# Designing a minibinder for a DUF3806 domain

Our target is the DUF3806 domain-containing protein from Andreprevotia lacus.

Target sequence: MTEQKMDRTPVTAERIEQILANVELLKELIREELDVQLRFDLESVEWLDGYIERRHLEGDTAKWDGTISVIGSFLGECIRHQIGGDWYWWDDNLGIFFNEGDAVFPFNKLRKQLENGRDGGDSILDLYRTTLVIMRHRQSTQRSAPTPRAPAPAPAPKAPAPSNNWFSNFKGAGKFGG

Starting binder: DDDDDDVFEQLIEMLKRNGGKFSPKTRKYAKRQLRELKKNEKNNEDMKFDKKIIKEIIKLLEKLLKKNE

Structure prediction before any mutation:
């Protein structure tokens, strides 16, 4: 066996509920404040990449932890819905794992884009697109019949509806950023 | 926007069949993907994939880009 194996731990149901609540919170806030409808698709990731780049250029670090927590949750869910995988902990990192050895870490890339920007070589859009390329190529080169992926039913969490512009101080945000 | 989706699907099909001609947009996208894959081969804090598959895709992209010079 030459494939890497990562000693990962499934995330708890409570953590999943937090992630889904963050997704709904982000959708509501962005729709109310900016009149943009986020969906689990490439166009929304492109929009968020631009949003994060503007936050990088502004340099207001006080809001970064909340932004990482909420947008990272959305990015990870977008990957899970469109590409596949499930949430796991590995080495104190929260990531989407496609198997025991293949994973992406949306919160880490998001933090790096805030810190370095596109010019510094970091973009959540690049993470998303590169993940797509790798996973589609892997599927096309499998020697056995591909296992059909059942569409994961989207959980329908109740999203809180907080008023505007306070991404920086979401409850539970620090652990996702870390 | 819609053109970005077409570009991505064209690239995937070209990788699958190991051939074809790039449109100008698809060539630009292929170069960007090659750059990102090479970064991920060296920097794995954000992405951890089997090195063999990364190297395989890099080789395919380099071959396609050379053919399309």

Every structure and outcome here is a computational prediction, and none has been tested by experiment.

## The binder's loop and its neighbours

We begin with M47→E, in the loop between binder helices 2 and 3, and I53→F, in helix 3. It seems that this pair, placed in the starting design, is strongly unfavorable to predicted binding. Originally M47 nestles among the target's V104, L127, T130 and T131, while I53 meets its R138. The variant cannot be placed reliably, so we have no new contacts to read. Burying a charge may be costly, but this round cannot separate the substitutions. The starting design remains our reference, the best so far.

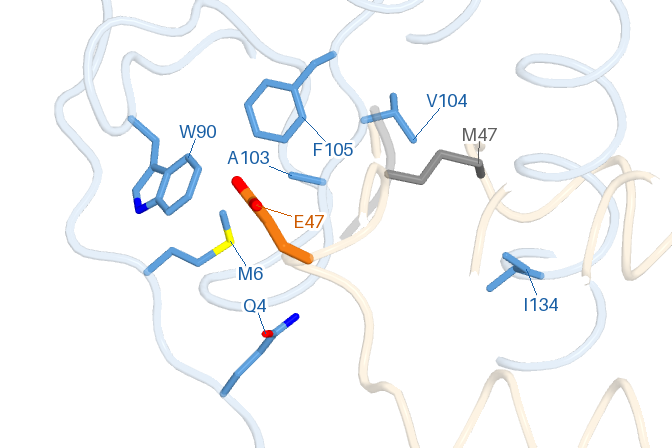
M47→E, laid onto the earlier pose near target A103, V104 and F105, with the old side chain gray, the new one orange and target residues blue. Each close-up shows one of several predicted models, with close polar atoms joined by dashes; the description keeps to bonds found in a majority of the models.

Round 2 brings I12→M in helix 1 and K48→I in the loop, and owing to these, the modelled complex strengthens. M12 keeps the target's V133 and R136 and reaches H137 too. I48 retains the target's M6 and W90 and the backbone hydrogen bond to A103, and adds F105. Both plausibly extend the nonpolar contact, and both enter the reference.

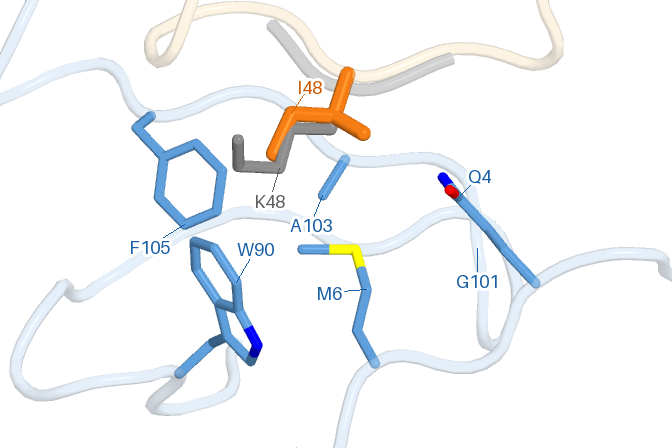
K48→I beside target M6, W90, A103 and F105.

## Helices 2 and 3

Next come R32→A and Q33→I, both in helix 2, under which the predicted affinity moves upward. Alanine gives up a salt bridge to the target's D126. Isoleucine stays against the target's R129 and V133, exchanging a hydrogen bond to T130 for nonpolar contact. Meanwhile, binder E36 and K39 gain salt bridges to target K109 and D122. Together these changes apparently outweigh the lost bonds, and we carry both substitutions forward.

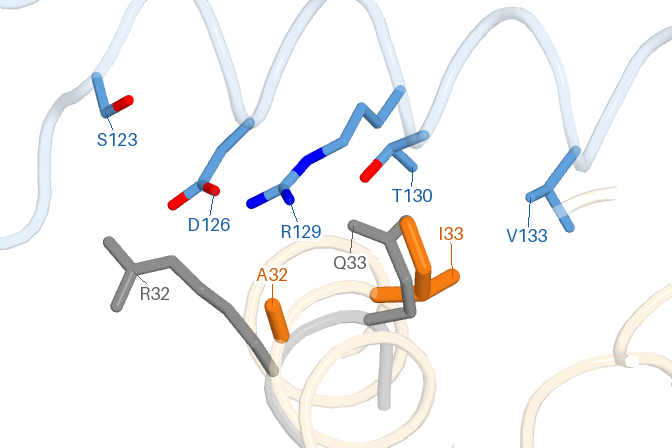
R32→A and Q33→I opposite target D126, R129, T130 and V133.

With D1→S at the N-terminus, N40→V in helix 2 and I53→F in helix 3, the binder's computed hold tightens. S1 only grazes the target's E43, and position 40 has no lasting contact either way. In the reference, I53 rests against target H137, whereas the larger phenylalanine spans I134, H137 and R138. That ring is a plausible contributor, though it is not tested alone. All three join the reference, even as the K39 salt bridge disappears.

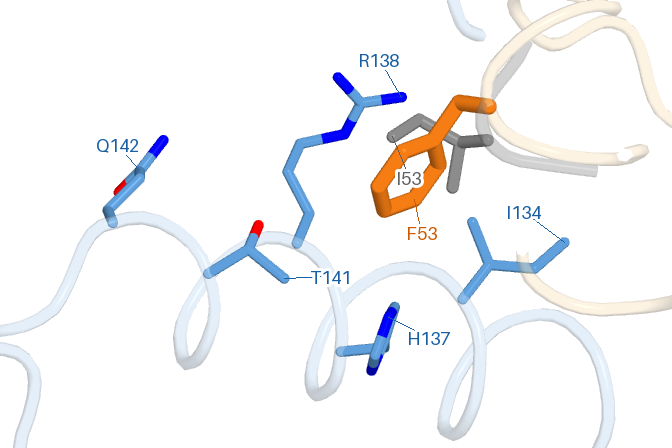
I53→F beside target I134, H137 and R138.

Round 5 evaluates the loop's M47→E with I57→L in helix 3, and the result is predicted to bind more loosely than the reference. Glutamate keeps the target's V104 and L127 but loses T130 and T131, while leucine meets the same I134 and H137 as isoleucine. The binder shifts, and its E9 loses a salt bridge to target R136. I suspect a carboxylate sits poorly in this largely nonpolar pocket. We keep neither substitution.

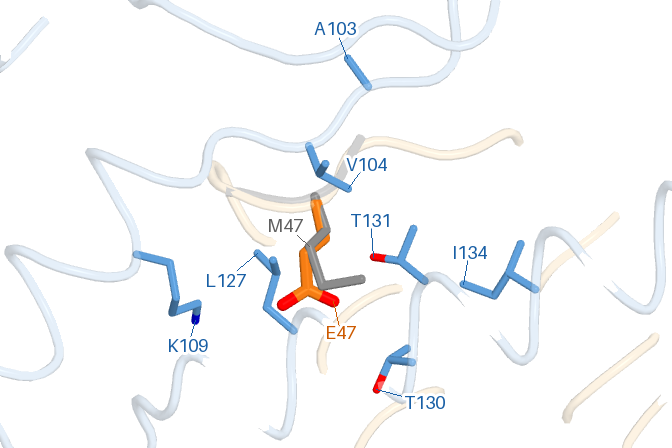
M47→E among target V104, L127, T130 and T131.

Now take I33→Q with I57→L, which together seem unfavorable to predicted binding. L57 again preserves its contacts, but glutamine only brushes the target's R129, T130 and V133, where isoleucine sits snugly. Binder F8 also lets go of target L132 and R136. A polar side chain may anchor helix 2 less well, and the reference stands.

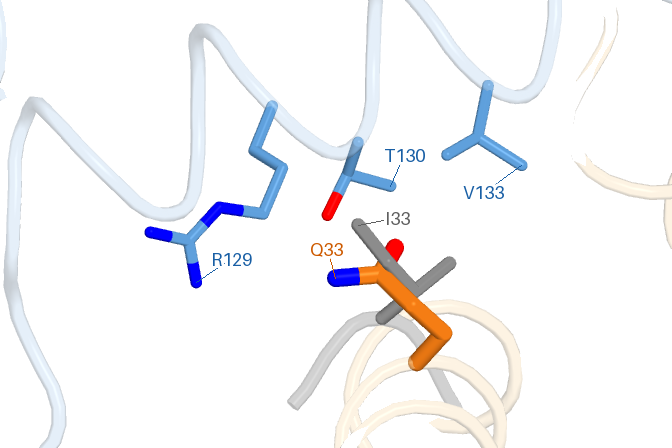
I33→Q facing target R129, T130 and V133.

Round 7 restores two starting residues in helix 2, I33→Q and V40→N, and owing to them, the modelled complex weakens. Q33 holds the target's R129 and V133 but loses T130, as does binder E36. Position 40 still has no stable partner. Two setbacks sharing glutamine suggest that position 33 prefers isoleucine, so we leave the reference alone.

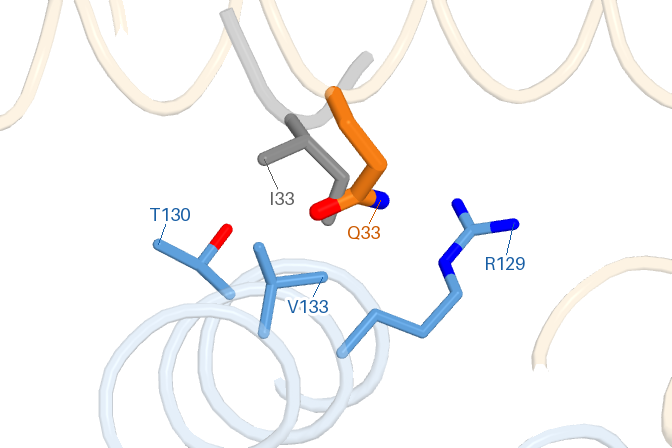
I33→Q alongside target R129, T130 and V133.

Under L37→W in helix 2 and I54→N in helix 3, the predicted affinity moves sharply downward. Both original residues lean on the target's I134, and L37 on T130 as well. Tryptophan lies across V133, I134 and H137 instead, while asparagine leaves I134 and just skims R138. The binder shifts, and its F8 loses its usual partners. Extra bulk, lost hydrophobicity or both could be responsible, and we discard the pair.

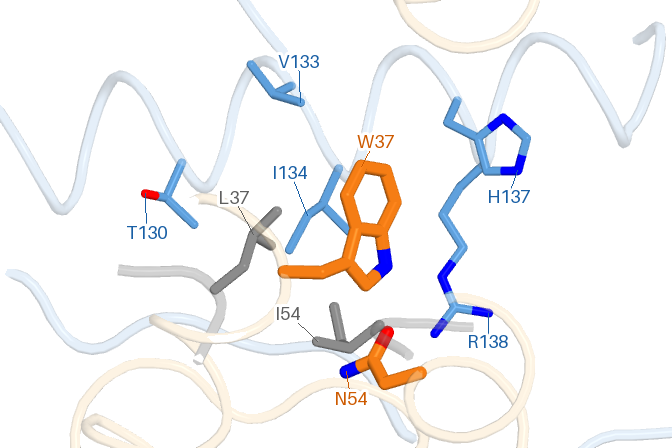
L37→W and I54→N around target T130, V133, I134, H137 and R138.

## Helix 1 and the flanks

With L11→W and M12→H in helix 1, the computed hold loosens. L11 is only lightly in contact with the target's V133, but M12 covers V133, R136 and H137. Neither replacement finds a lasting contact, and the binder's E9 salt bridge goes too. The rings may fit this surface less readily than a flexible methionine. The reference stays.

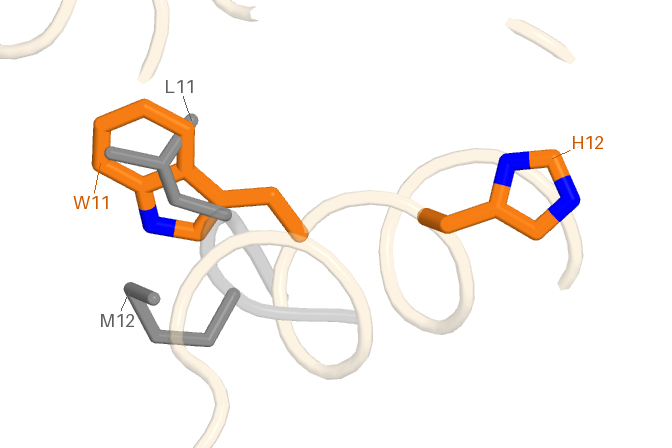
L11→W and M12→H, with the old binder laid onto the new pose and no target residue near enough to draw.

In round 10 we evaluate D2→E, near the N-terminus, with I57→L, and the variant is predicted to bind about as tightly as the reference. Position 2 stays unengaged, and leucine keeps the target's I134 and H137. We adopt neither, but leucine looks tolerated, which points toward its partner substitutions in rounds 5 and 6.

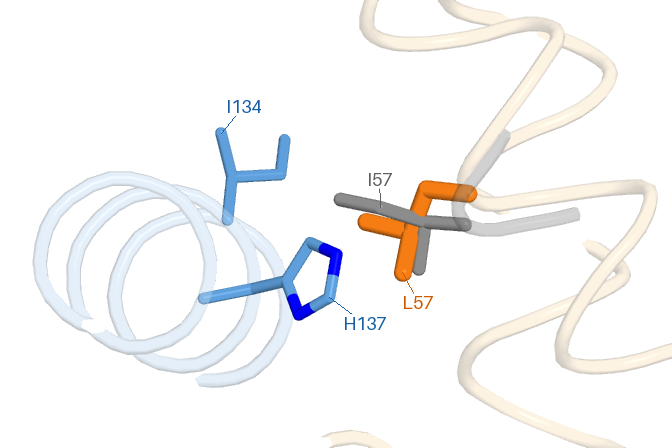
I57→L against target I134 and H137.

Next, F8→M, Y29→E and L60→W, one in each helix, seem unfavorable to predicted binding. F8 spans the target's L132, V133 and R136, and methionine retains only L132. E29 keeps tyrosine's contact with target R129 and adds a salt bridge, while W60 loses leucine's faint touch on H137. The new bridge may not repay the lost aromatic surface, and we set all three aside.

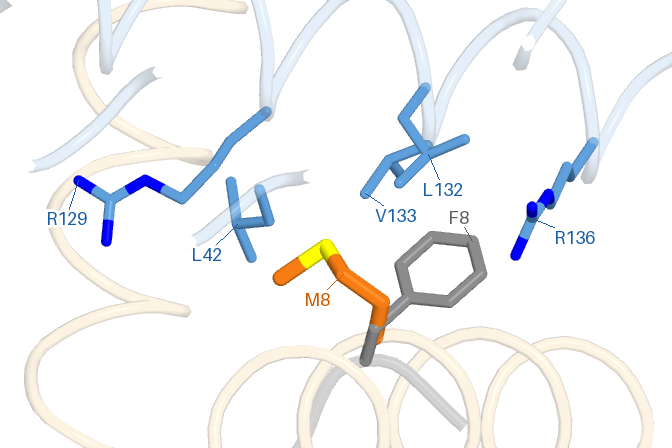
F8→M near target L132, V133 and R136.

Owing to D2→G and D5→E, at the start of helix 1, the modelled complex neither strengthens nor weakens appreciably. Position 2 has no steady partner before or after, and position 5 loses only a glancing contact with target P153. This end probably contributes little, and the reference is unchanged.

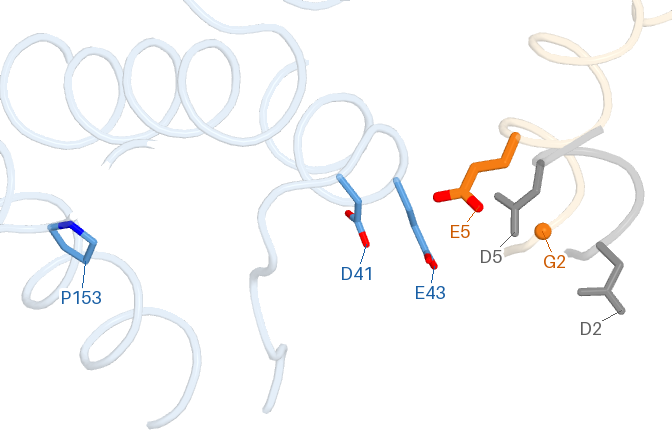
D2→G and D5→E near target D41, E43 and P153.

Under D5→E and E36→L, the latter in helix 2, the predicted affinity hardly moves. E5 again drops the slight P153 contact. Leucine keeps the target's D126 and T130, giving up a salt bridge to K109 but also removing a negative charge beside D126. Those effects may cancel, and we retain the reference.

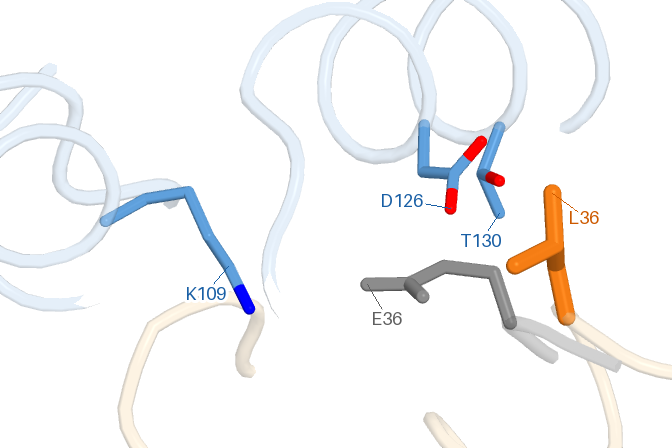
E36→L among target K109, D126 and T130.

## Loop positions 46 to 48

With D46→W and I48→R, the computed hold is essentially unchanged. Tryptophan forfeits salt bridges to the target's K109 and K112, but escapes the like charge of D122 and lies against N93, F105 and N108. Arginine keeps isoleucine's partners, presumably through its long aliphatic stem. The backbone hydrogen bonds to target F105 and A103 survive, which may explain the tolerance. Neither substitution is carried forward.

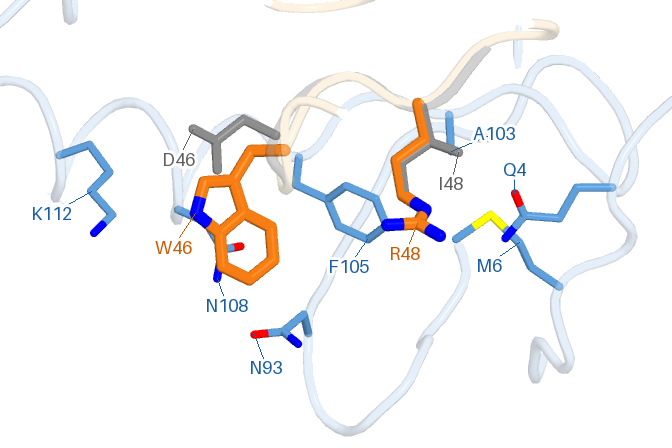
D46→W and I48→R near target M6, N93, A103, F105 and N108.

Round 15 evaluates M12→Y in helix 1 with M47→F and I48→K, and predicts a much looser binder than the reference. Y12 keeps only the target's R136, losing V133 and H137. F47 loses target T131, while K48 retains isoleucine's contacts. Rigid rings may suit the two methionine sites poorly, though the contacts don't fully explain so large a drop. We keep the reference.

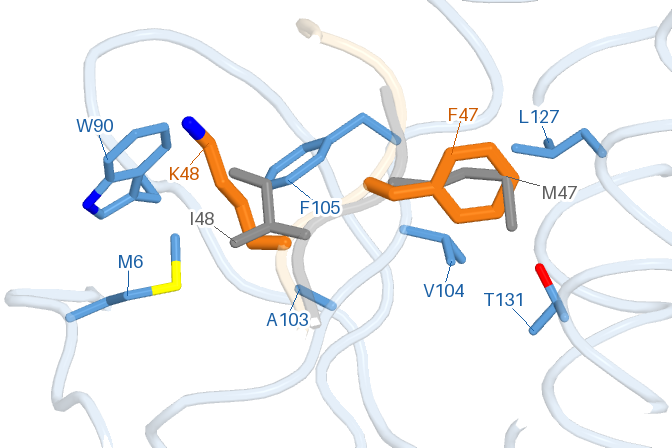
M47→F and I48→K beside target W90, V104, F105, L127 and T131.

Then come D5→E in helix 1, M47→Q and I48→K, which seem unfavorable to predicted binding. E5 grazes the target's R136, and K48 again keeps its partners. Glutamine stays against target V104 and L127, and hydrogen bonds to T130, T131 and the L127 backbone. Yet the binder shifts and its F8 loses its usual contacts. The new bonds may not make up for methionine's nonpolar fit, and the reference holds.

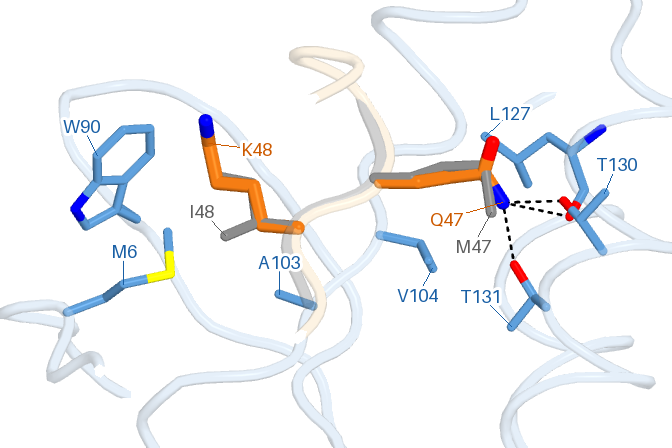
M47→Q and I48→K among target W90, V104, L127, T130 and T131.

## The interface as a whole

The best design is the one from round 4, carrying D1→S, I12→M, R32→A, Q33→I, N40→V, K48→I and I53→F. It is predicted to bind far better than the start, with a confidently modelled interface.

Final binder: SDDDDDVFEQLMEMLKRNGGKFSPKTRKYAKAILRELKKVEKNNEDMIFDKKFIKEIIKLLEKLLKKNE

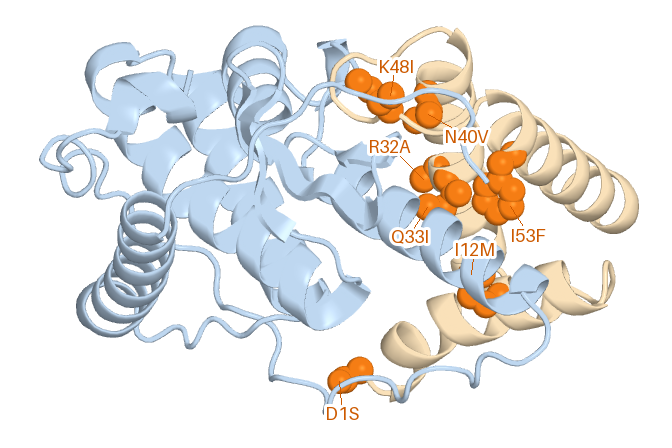
The final complex, with the target pale blue, the binder pale orange and side chains that differ from the start as orange spheres.

So what does this target want? The predictions favor nonpolar cover along its helix from L127 to R138, supplied by binder F8, M12, I33, L37, F53, I54 and I57, with leucine also tolerated at 57. They favor a loop whose backbone at 46 and 48 pairs with target F105 and A103, with methionine at 47 and with F49 against target F98, V104 and I134. Binder E9 adds a salt bridge to target R136, a bond missing from several of the weaker models.

There appears to be freedom at binder positions 2, 5, 36 and 46, and 48 accepts isoleucine or arginine. Because substitutions always come in groups, the warnings are inferences: avoid charged, polar or aromatic replacements at 47, rings at 12, glutamine at 33, a smaller residue at 8, and tryptophan at 37 paired with asparagine at 54. Above all, the predictions favor preserving close nonpolar fit over trading it for new polar bonds.